# An antibody Fv against a YcxB-like domain protein

A phenylalanine, lying on a strand just after two glycines and a proline, marked the site studied here. The target was a YcxB-like protein domain-containing protein from Actinomycetota, possibly a single domain of it.

Target sequence: MLFVDGQSNERLVLDGAWFEKLHGGQSKTRVPASSFRSVTWQDIDRRVRLFSSEREQLVSVTLSFDGGPFVGFVAPAEKRPQLEAIVAGLEAARTTG

Starting Fv: VH: QVQLVQSGAEVKKPGASVKVSCKASGYTFTSIAIHWVRQAPGQGLEWMGTIGWRFTYINYAQKFQGRVSMTRDTSTSTVYMELSSLRYEDTAVYYCARNSPKKGTGRRPAFRPYLEYWGQGTLVTVSS VL: QSVLTQPASVSGSPGQSITISCTGTSSDIFLLLGFSWYQQHPGKAPKLMIYENNKRASGVSSRFSGSKSGNTASLTISGLQAEDEADYYCFSFAISDQFVFGGGTKLTVL

The two are predicted to dock like this:
């Protein structure tokens, strides 16, 4: 089982043949890993709060699956390795053709 | 050709529920999700949620969490949106809309759900 | 809740160019799917004009163009025509999988 915790009380899980996104512990999306189609990555640099001079580095993905699900996920940049592992697992499970 | 045909107008009392249907035709619907969007008279567009066809994929707008339920019947190519505990401000035209067709080449995502096709709209009036 | 802010109205004369803005707050994340723009004439369903910030939908005139800078998307209509008089909405994907429409802009062609 692979997982990564992100912003807004969200978690991505890759467990066996299933990919899942949870929000507050509740499943929002549950799809076969083999239905994965594509990923788009984005690096984000922003202020921590409206009045803060402190900045934060985030990484985001948008994942697409057969049947039209789109899954967005944002995590602190230091979580990128865990997110890459999930994406690699999805790419390995994706059916070709 | 792609068509999204919605059920007819409804009049409901406050506190009741309404269930609007959207029947898809002219394409293979199992690869493309359906969104629900409403528009109160004289107001803007408001996204309510998205439902996928094949697997658990349901994504509700936070404003409607707990009051909205989206379901599907793949045998009839129909999705449903049910809104409960209706209030006067729920009076609106309710649209279903389909994502753009996905496209991709190799490792590039065939991605981005943009609302290319729209149903004709269903007027729901909440009055006592 | 994430919000996209548009001017309530804009106007222009035939042949002129106008730009409609769509702005999220600086702390919002609206870039996962990019911005899209919809045109709506009275009594009709919206029509997709621009997707992924700057790509025109099939059959949309080259007079329509889109751009994005930071959390601000812009729709520019050049060579205004009477038929362009409509409501225009931006749309994007925000954090926590929330899709958001802007408040809408009424374009009047004078």
């Amino acid at each position: 089982m692979l997982f990564v915790d992100g912003q807004s009380n969200e978690r991505l899980v890759l467990d066996g043949a299933w990919f899942e996104k949870l929000h507050g512990g509740q499943s929002k999306t549950r799809v076969p890993a083999s239905s994965f189609r594509s990923v788009t990555w984005q690096d984000i640099d922003r202020r921590v709060r409206l009045f803060s001079s402190e900045r934060e580095q985030l990484v985001s993905v948008t994942l697409s699956f057969d049947g039209g699900p789109f899954v967005g996920f944002v995590a602190p940049a230091e979580k990128r390795p865990q997110l890459e592992a999930i994406v690699a697992g999805l790419e390995a499970a994706r059916t070709t053709g | 050709q792609v068509q999204l045909v919605q059920s007819g107008a409804e009049v409901k009392k406050p506190g009741a529920s309404v269930k609007v249907s959207c029947k898809a035709s002219g394409y293979t619907f199992t690869s493309i999700a359906i969104h629900w969007v409403r528009q109160a008279p004289g107001q803007g567009l408001e996204w309510m949620g998205t439902i996928g066809w094949r697997f658990t994929y349901i994504n509700y707008a936070q404003k409607f969490q707990g009051r909205v339920s989206m379901t599907r019947d793949t045998s009839t190519s129909t999705v449903y949106m049910e809104l409960s505990s209706l209030r006067y401000e729920d009076t609106a035209v309710y649209y279903c809309a389909r994502n753009s067709p996905k496209k991709g080449t190799g490792r590039r995502p065939a991605f981005r759900p943009y609302l290319e096709y729209w149903g004709q709209g269903t007027l729901v009036t909440v009055s006592s | 809740q994430s919000v996209l802010t548009q001017p309530a109205s804009v106007s222009g004369s035939p042949g002129q160019s106008i730009t409609i803005s769509c702005t999220g707050t600086s702390s919002d994340i609206f870039l996962l799917l990019g911005f899209s723009w919809y045109q709506q004439h009275p009594g009709k369903a919206p029509k997709l004009m621009i997707y992924e910030n700057n790509k025109r939908a099939s059959g949309v005139s080259s007079r329509f163009s889109g751009s994005k800078s930071g959390n601000t998307a812009s729709l520019t209509i050049s060579g205004l025509q009477a038929e362009d008089e409509a409501d225009y909405y931006c749309f994007s994907f925000a954090i926590s999988d929330q899709f958001v429409f802007g408040g809408g802009t009424k374009l009047t062609v004078l």

Every structure was predicted, and every effect on binding was computed rather than measured. Numbering runs sequentially along each chain. Binder residues are marked heavy or light, and unmarked residues belong to the target.

In the starting model, heavy P113 rested on that phenylalanine, F70, and heavy Y57 hydrogen-bonded to its backbone. Light I29 lay against I44, R46 and V74, while light D97 formed a salt bridge with K21. Each mutant was compared with the baseline, the best design up to that point.

Mutant 1. Heavy F to Y at position 55, together with heavy R to G at position 112, was predicted to bind better. The tyrosine, in CDR-H2, kept the old ring's contacts with V31 and P32 and exchanged S35 for W18, a suitable partner for an aromatic side chain. In CDR-H3, the arginine had grazed T40 and F70, and glycine grazed only F70. Elsewhere, heavy N99 gained a hydrogen bond to the G68 backbone, while light L32 and light S96 lost backbone hydrogen bonds. Neither substitution could be credited alone, and both entered the baseline.

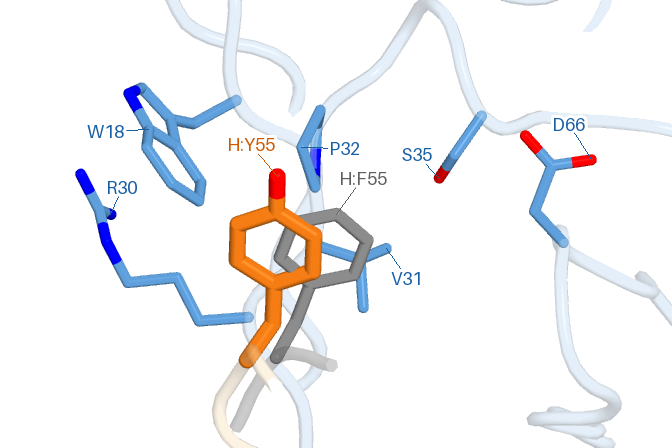
Heavy F to Y at position 55 near W18, V31 and P32, with the old side chain gray, the new one orange and target residues blue. Here and below, any dashes link polar atoms that lie close in one sampled model; the discussion ignores those that don't recur across predictions.

Mutant 2. Heavy Y to D at position 55, heavy R to G at position 108 and light D to G at position 97 together ranked far worse. The Fv could not be placed reliably, so only the old contacts offered clues. The substitutions removed the ring against W18, the arginine's salt bridge with D66 and the aspartate's with K21. Any of these losses might have outweighed the removal of a positive charge near R37.

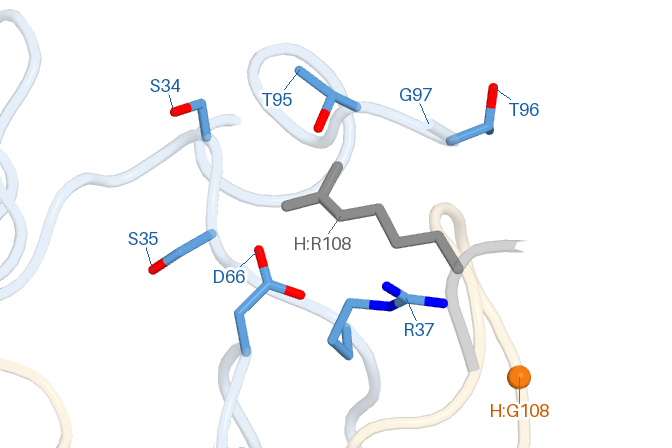
Heavy R to G at position 108 near R37 and D66, with the mutant overlaid on the baseline pose.

Mutant 3. With heavy S to R at position 31 and heavy P to E at position 113, predicted affinity was lower. Where serine had hardly reached the target, arginine formed a salt bridge with D66 and a backbone hydrogen bond with G67, but also approached the positive R37. The glutamate lay against P69 and F70, and the Fv shifted. A carboxylate on those nonpolar rings may have cost more than the new bonds returned.

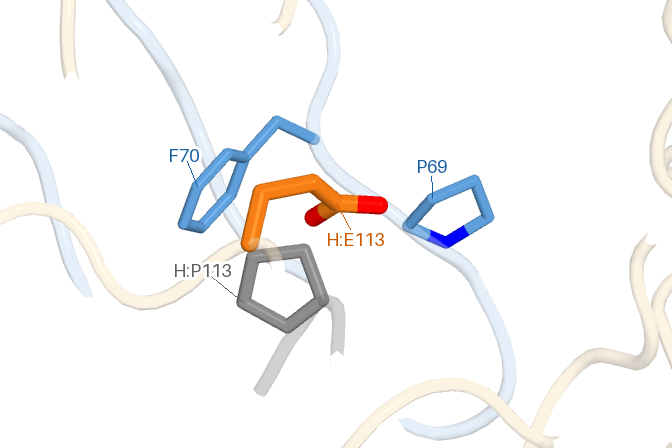
Heavy P to E at position 113, beside P69 and F70.

Mutant 4. The combination of heavy Y to M at position 55, heavy G to M at position 112 and light D to L at position 97 was predicted to bind far worse. No dependable arrangement emerged. Methionine lacked the flat ring that had met W18, and leucine could not pair with K21. Mutant 2 had also replaced heavy Y55 and light D97, suggesting that at least one of them mattered.

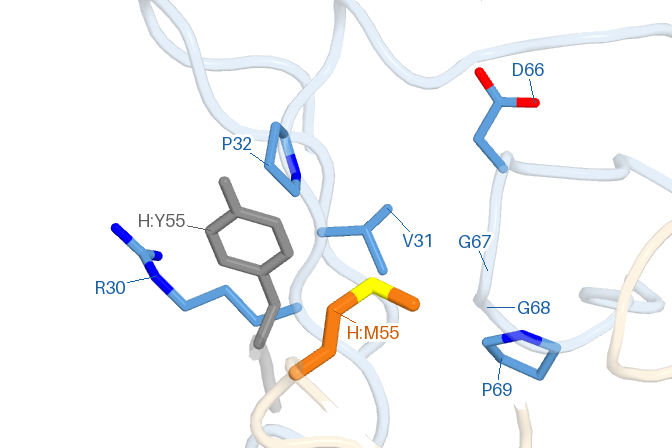
Heavy Y to M at position 55, with R30, V31 and P32.

Mutant 5. Light I to E at position 95 ranked better. The isoleucine, in CDR-L3, had leaned on V74, whereas glutamate formed a salt bridge with R46. At this border between nonpolar and basic surface, a complementary charge was apparently worth more than the hydrophobic contact. The substitution was carried forward.

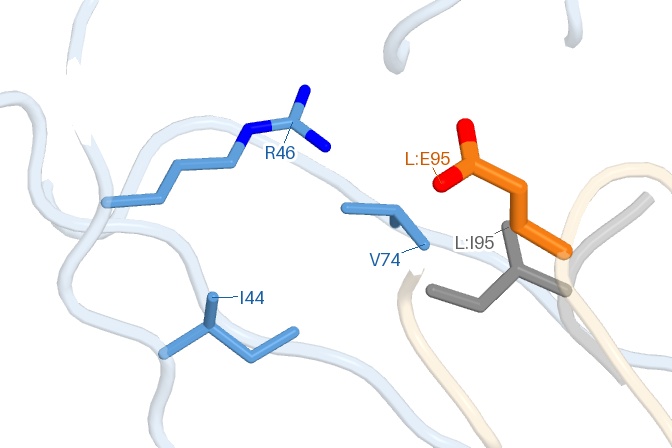
Light I to E at position 95, among I44, R46 and V74.

Mutant 6. Heavy I to T at position 32 left predicted affinity about the same. Both residues merely brushed G67, so the smaller, more polar side chain had little to gain or lose there. The baseline kept isoleucine.

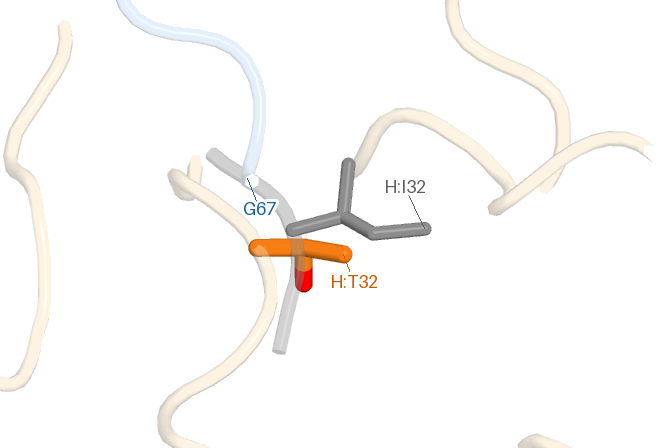
Heavy I to T at position 32, next to G67.

Mutant 7. Heavy I to R at position 32, heavy G to V at position 112 and light S to R at position 96 gave a far higher predicted affinity. Valine settled against F70, offering a branched nonpolar surface that glycine lacked. The arginines stayed as peripheral as their predecessors, the heavy one near G67 and the light one near S8 and E10. The Fv also shifted: heavy A110 gained a backbone hydrogen bond to T40 and contact with T62, heavy R108 left both D66 and R37, and heavy R107 approached R94. The valine and the reseated CDR-H3 were plausible causes, though no substitution was isolated. All three joined the baseline.

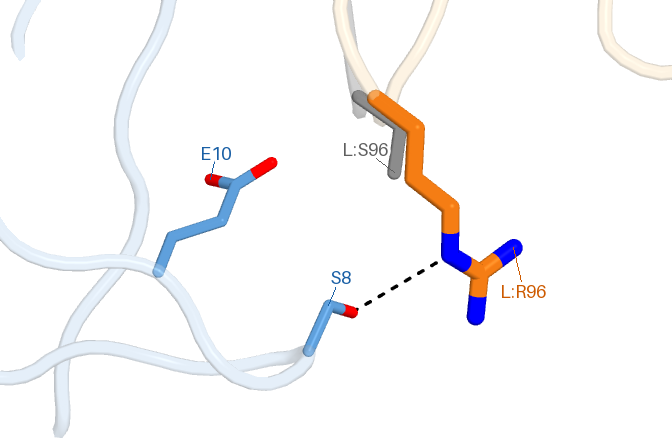
Light S to R at position 96, near S8 and E10.

Mutant 8. Heavy P to S at position 109 with light S to D at position 27 ranked about level with the baseline. Heavy position 109 skimmed S38, V39 and T40 either way. Light S27 had made a backbone hydrogen bond to R46, whereas aspartate only grazed that residue and formed no salt bridge despite its opposite charge. Neither substitution was kept.

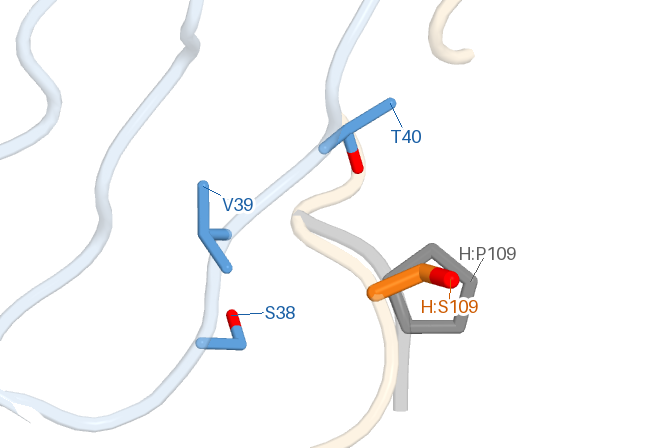
Heavy P to S at position 109, alongside S38, V39 and T40.

Mutant 9. Light F to E at position 93 was predicted to bind far worse. The phenylalanine had covered F70 and G72, where the absence of a target side chain let a ring lie close to the strand. With glutamate, the model found no convincing placement, probably because a charged group could not replace that nonpolar cover.

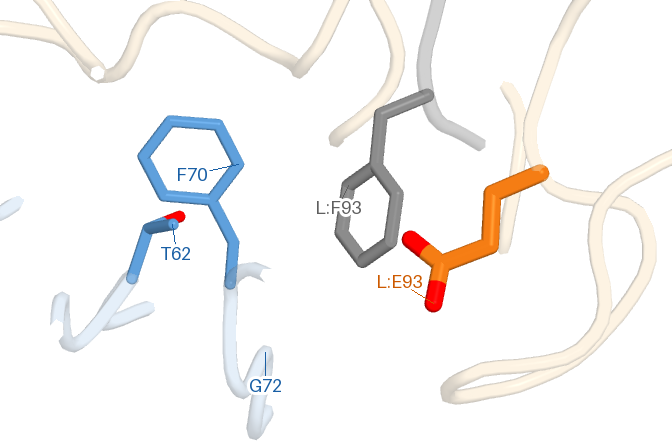
Light F to E at position 93, with T62, F70 and G72.

Mutant 10. After heavy R to G at position 107, predicted affinity was lower. The arginine had formed a salt bridge with E91 on a target helix, while also lying near the like-charged R94. Glycine made only glancing contact with R37 and R94. The ion pair seemed to outweigh the repulsion, although added loop flexibility could also have contributed.

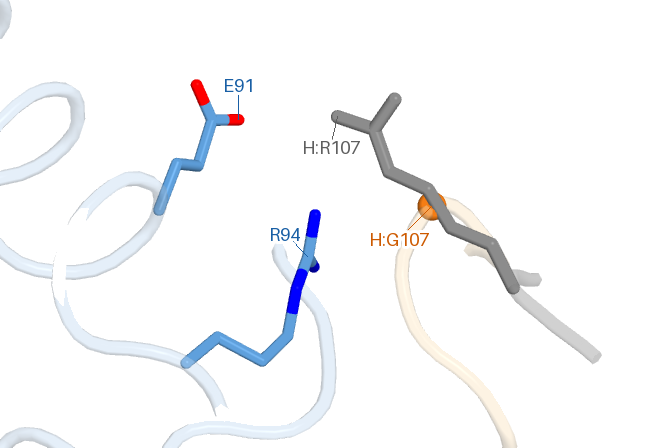
Heavy R to G at position 107, near E91 and R94.

Mutant 11. Heavy I to E at position 58 made no appreciable difference to the ranking. Both residues hydrogen-bonded to K28 backbone to backbone, an interaction that needs no particular side chain. The glutamate gained no salt bridge with the lysine and was not retained.

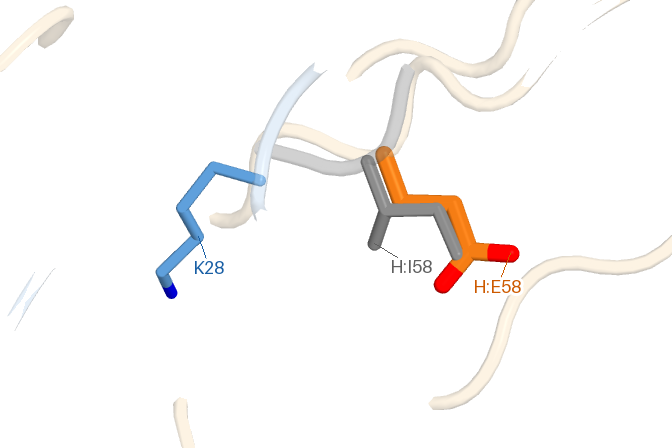
Heavy I to E at position 58, beside K28.

Mutant 12. In the heavy chain, Y to R at position 55, Y to R at position 57 and I to T at position 58 ranked far worse. The complex could not be modelled with confidence. The tyrosines had covered W18, V31, P32, T29 and P69, a largely nonpolar patch beside the basic K28 and R30, and arginines probably suited it poorly. Since heavy position 58 had tolerated glutamate, threonine was the less likely cause.

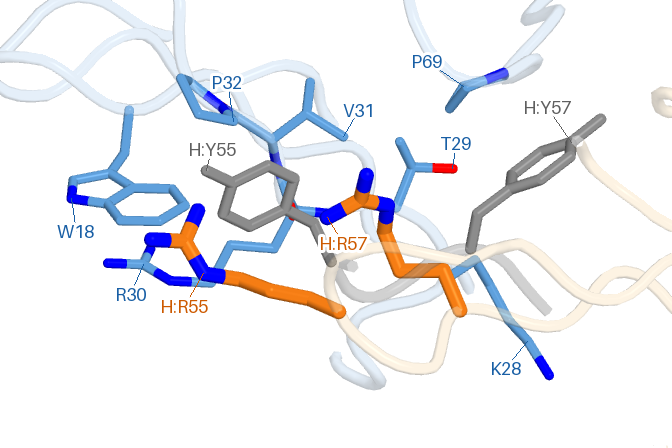
Heavy Y to R at positions 55 and 57 near W18, T29, V31 and P69, with the mutant overlaid on the baseline pose.

Mutant 13. Heavy R to Q at position 32 and heavy P to K at position 113 gave a far lower predicted affinity. Glutamine remained at the fringe, near G67 and G68. Lysine still lay against F70, but light F99 lost its contact with that ring, and heavy N99 lost its hydrogen bond to G68. Replacing the proline may have unsettled the surrounding loops.

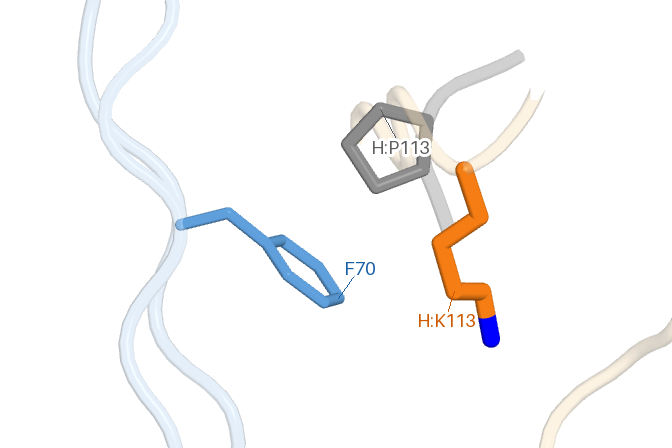
Heavy P to K at position 113, beside F70.

Mutant 14. The heavy substitutions A to F at position 33, R to S at position 107 and R to H at position 108 were predicted to bind far worse. Alanine had fitted against G68 and made a backbone hydrogen bond with G67. Phenylalanine reached P69 but lost that bond. Heavy Y57 and heavy N99 lost their hydrogen bonds too, and heavy Y55 left W18, as though the added bulk had wedged the surfaces apart. Serine also gave up the E91 salt bridge, so the ring could not take all the blame. Heavy position 108 stayed marginal at S38.

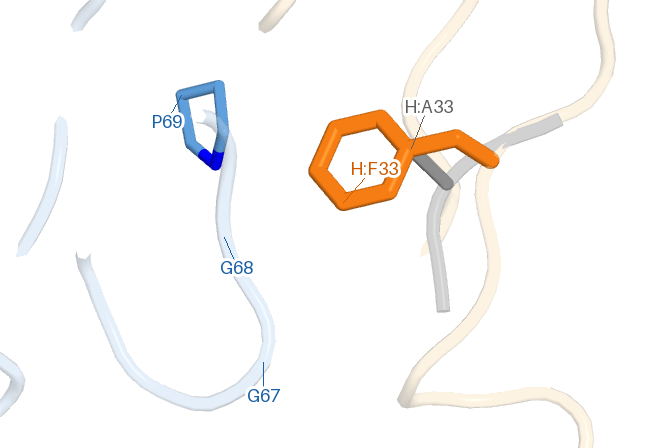
Heavy A to F at position 33, with G67, G68 and P69.

Mutant 15. Heavy P to F at position 113, made alone, ranked far worse. The new ring still met F70, but heavy A110 lost its hold on T40 and T62. Hydrophobic contact was evidently not enough, and proline's compact, constrained ring probably helped to shape CDR-H3 against the strands.

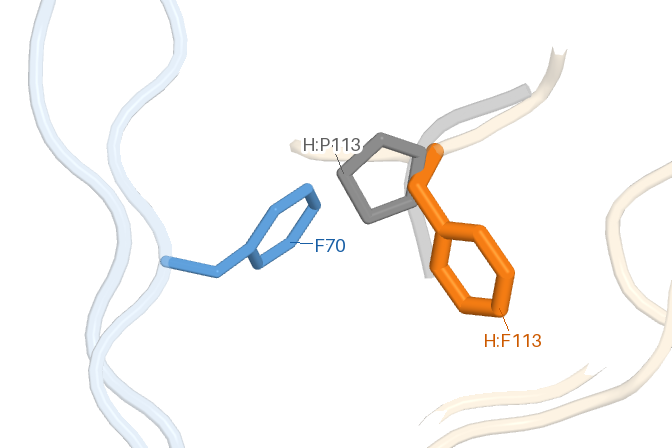
Heavy P to F at position 113, next to F70.

Mutant 16. With heavy P to N at position 113 and light F to L at position 30, predicted affinity was far lower. Asparagine stayed on F70, but the Fv shifted and heavy A110 again lost T40 and T62. The light phenylalanine had covered S60, G72 and V74, whereas leucine met I44, R46 and V74. New contacts from heavy F111 to S64 and F70 did not appear to compensate. The result fitted a structural role for the proline, although the leucine may have contributed.

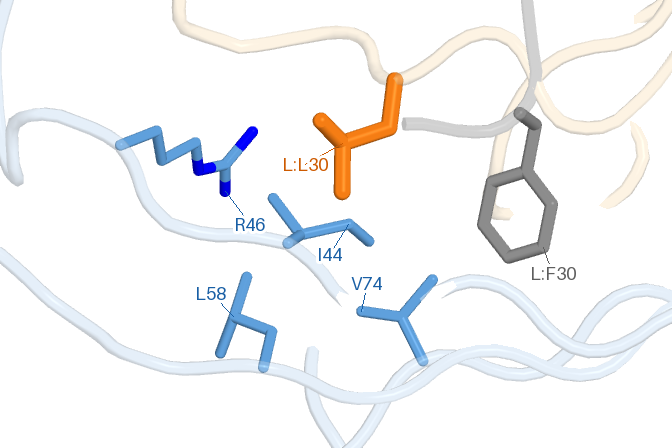
Light F to L at position 30 near I44, R46 and V74, with the baseline overlaid on the mutant's pose.

The best design was mutant 7, which ranked far better than the start. It carried heavy R32, heavy Y55, heavy V112, light E95 and light R96, and its interface was predicted with confidence.

Final Fv: VH: QVQLVQSGAEVKKPGASVKVSCKASGYTFTSRAIHWVRQAPGQGLEWMGTIGWRYTYINYAQKFQGRVSMTRDTSTSTVYMELSSLRYEDTAVYYCARNSPKKGTGRRPAFVPYLEYWGQGTLVTVSS VL: QSVLTQPASVSGSPGQSITISCTGTSSDIFLLLGFSWYQQHPGKAPKLMIYENNKRASGVSSRFSGSKSGNTASLTISGLQAEDEADYYCFSFAERDQFVFGGGTKLTVL

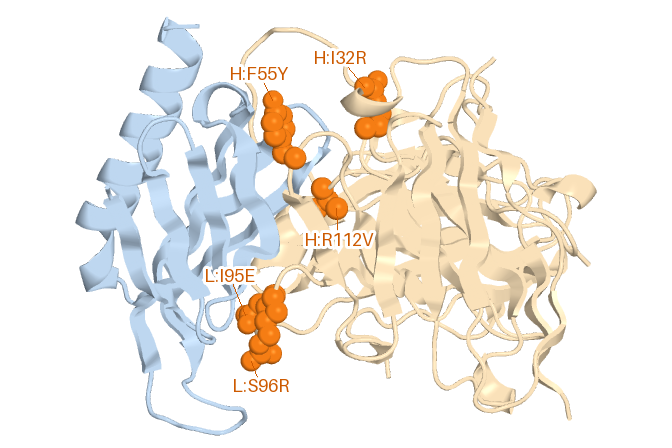
The whole final complex, with the target pale blue, the binder pale orange and side chains that differ from the start as orange spheres.

The predictions favored nonpolar side chains around F70, supplied by heavy V112, heavy P113, light F93 and light F99, with light F30 covering the neighboring G72 and V74. They also favored tyrosines at heavy positions 55 and 57 and a small residue at heavy position 33, although those preferences rested on combined substitutions. Around this core, the preferred charges had definite partners: light E95 with R46, heavy R107 with E91 and, less certainly, light D97 with K21. The changes to avoid, by these predictions, were placing charge against F70, stripping the CDR-H2 rings, crowding G67 and G68, and replacing heavy P113, since every mutant without that proline ranked worse.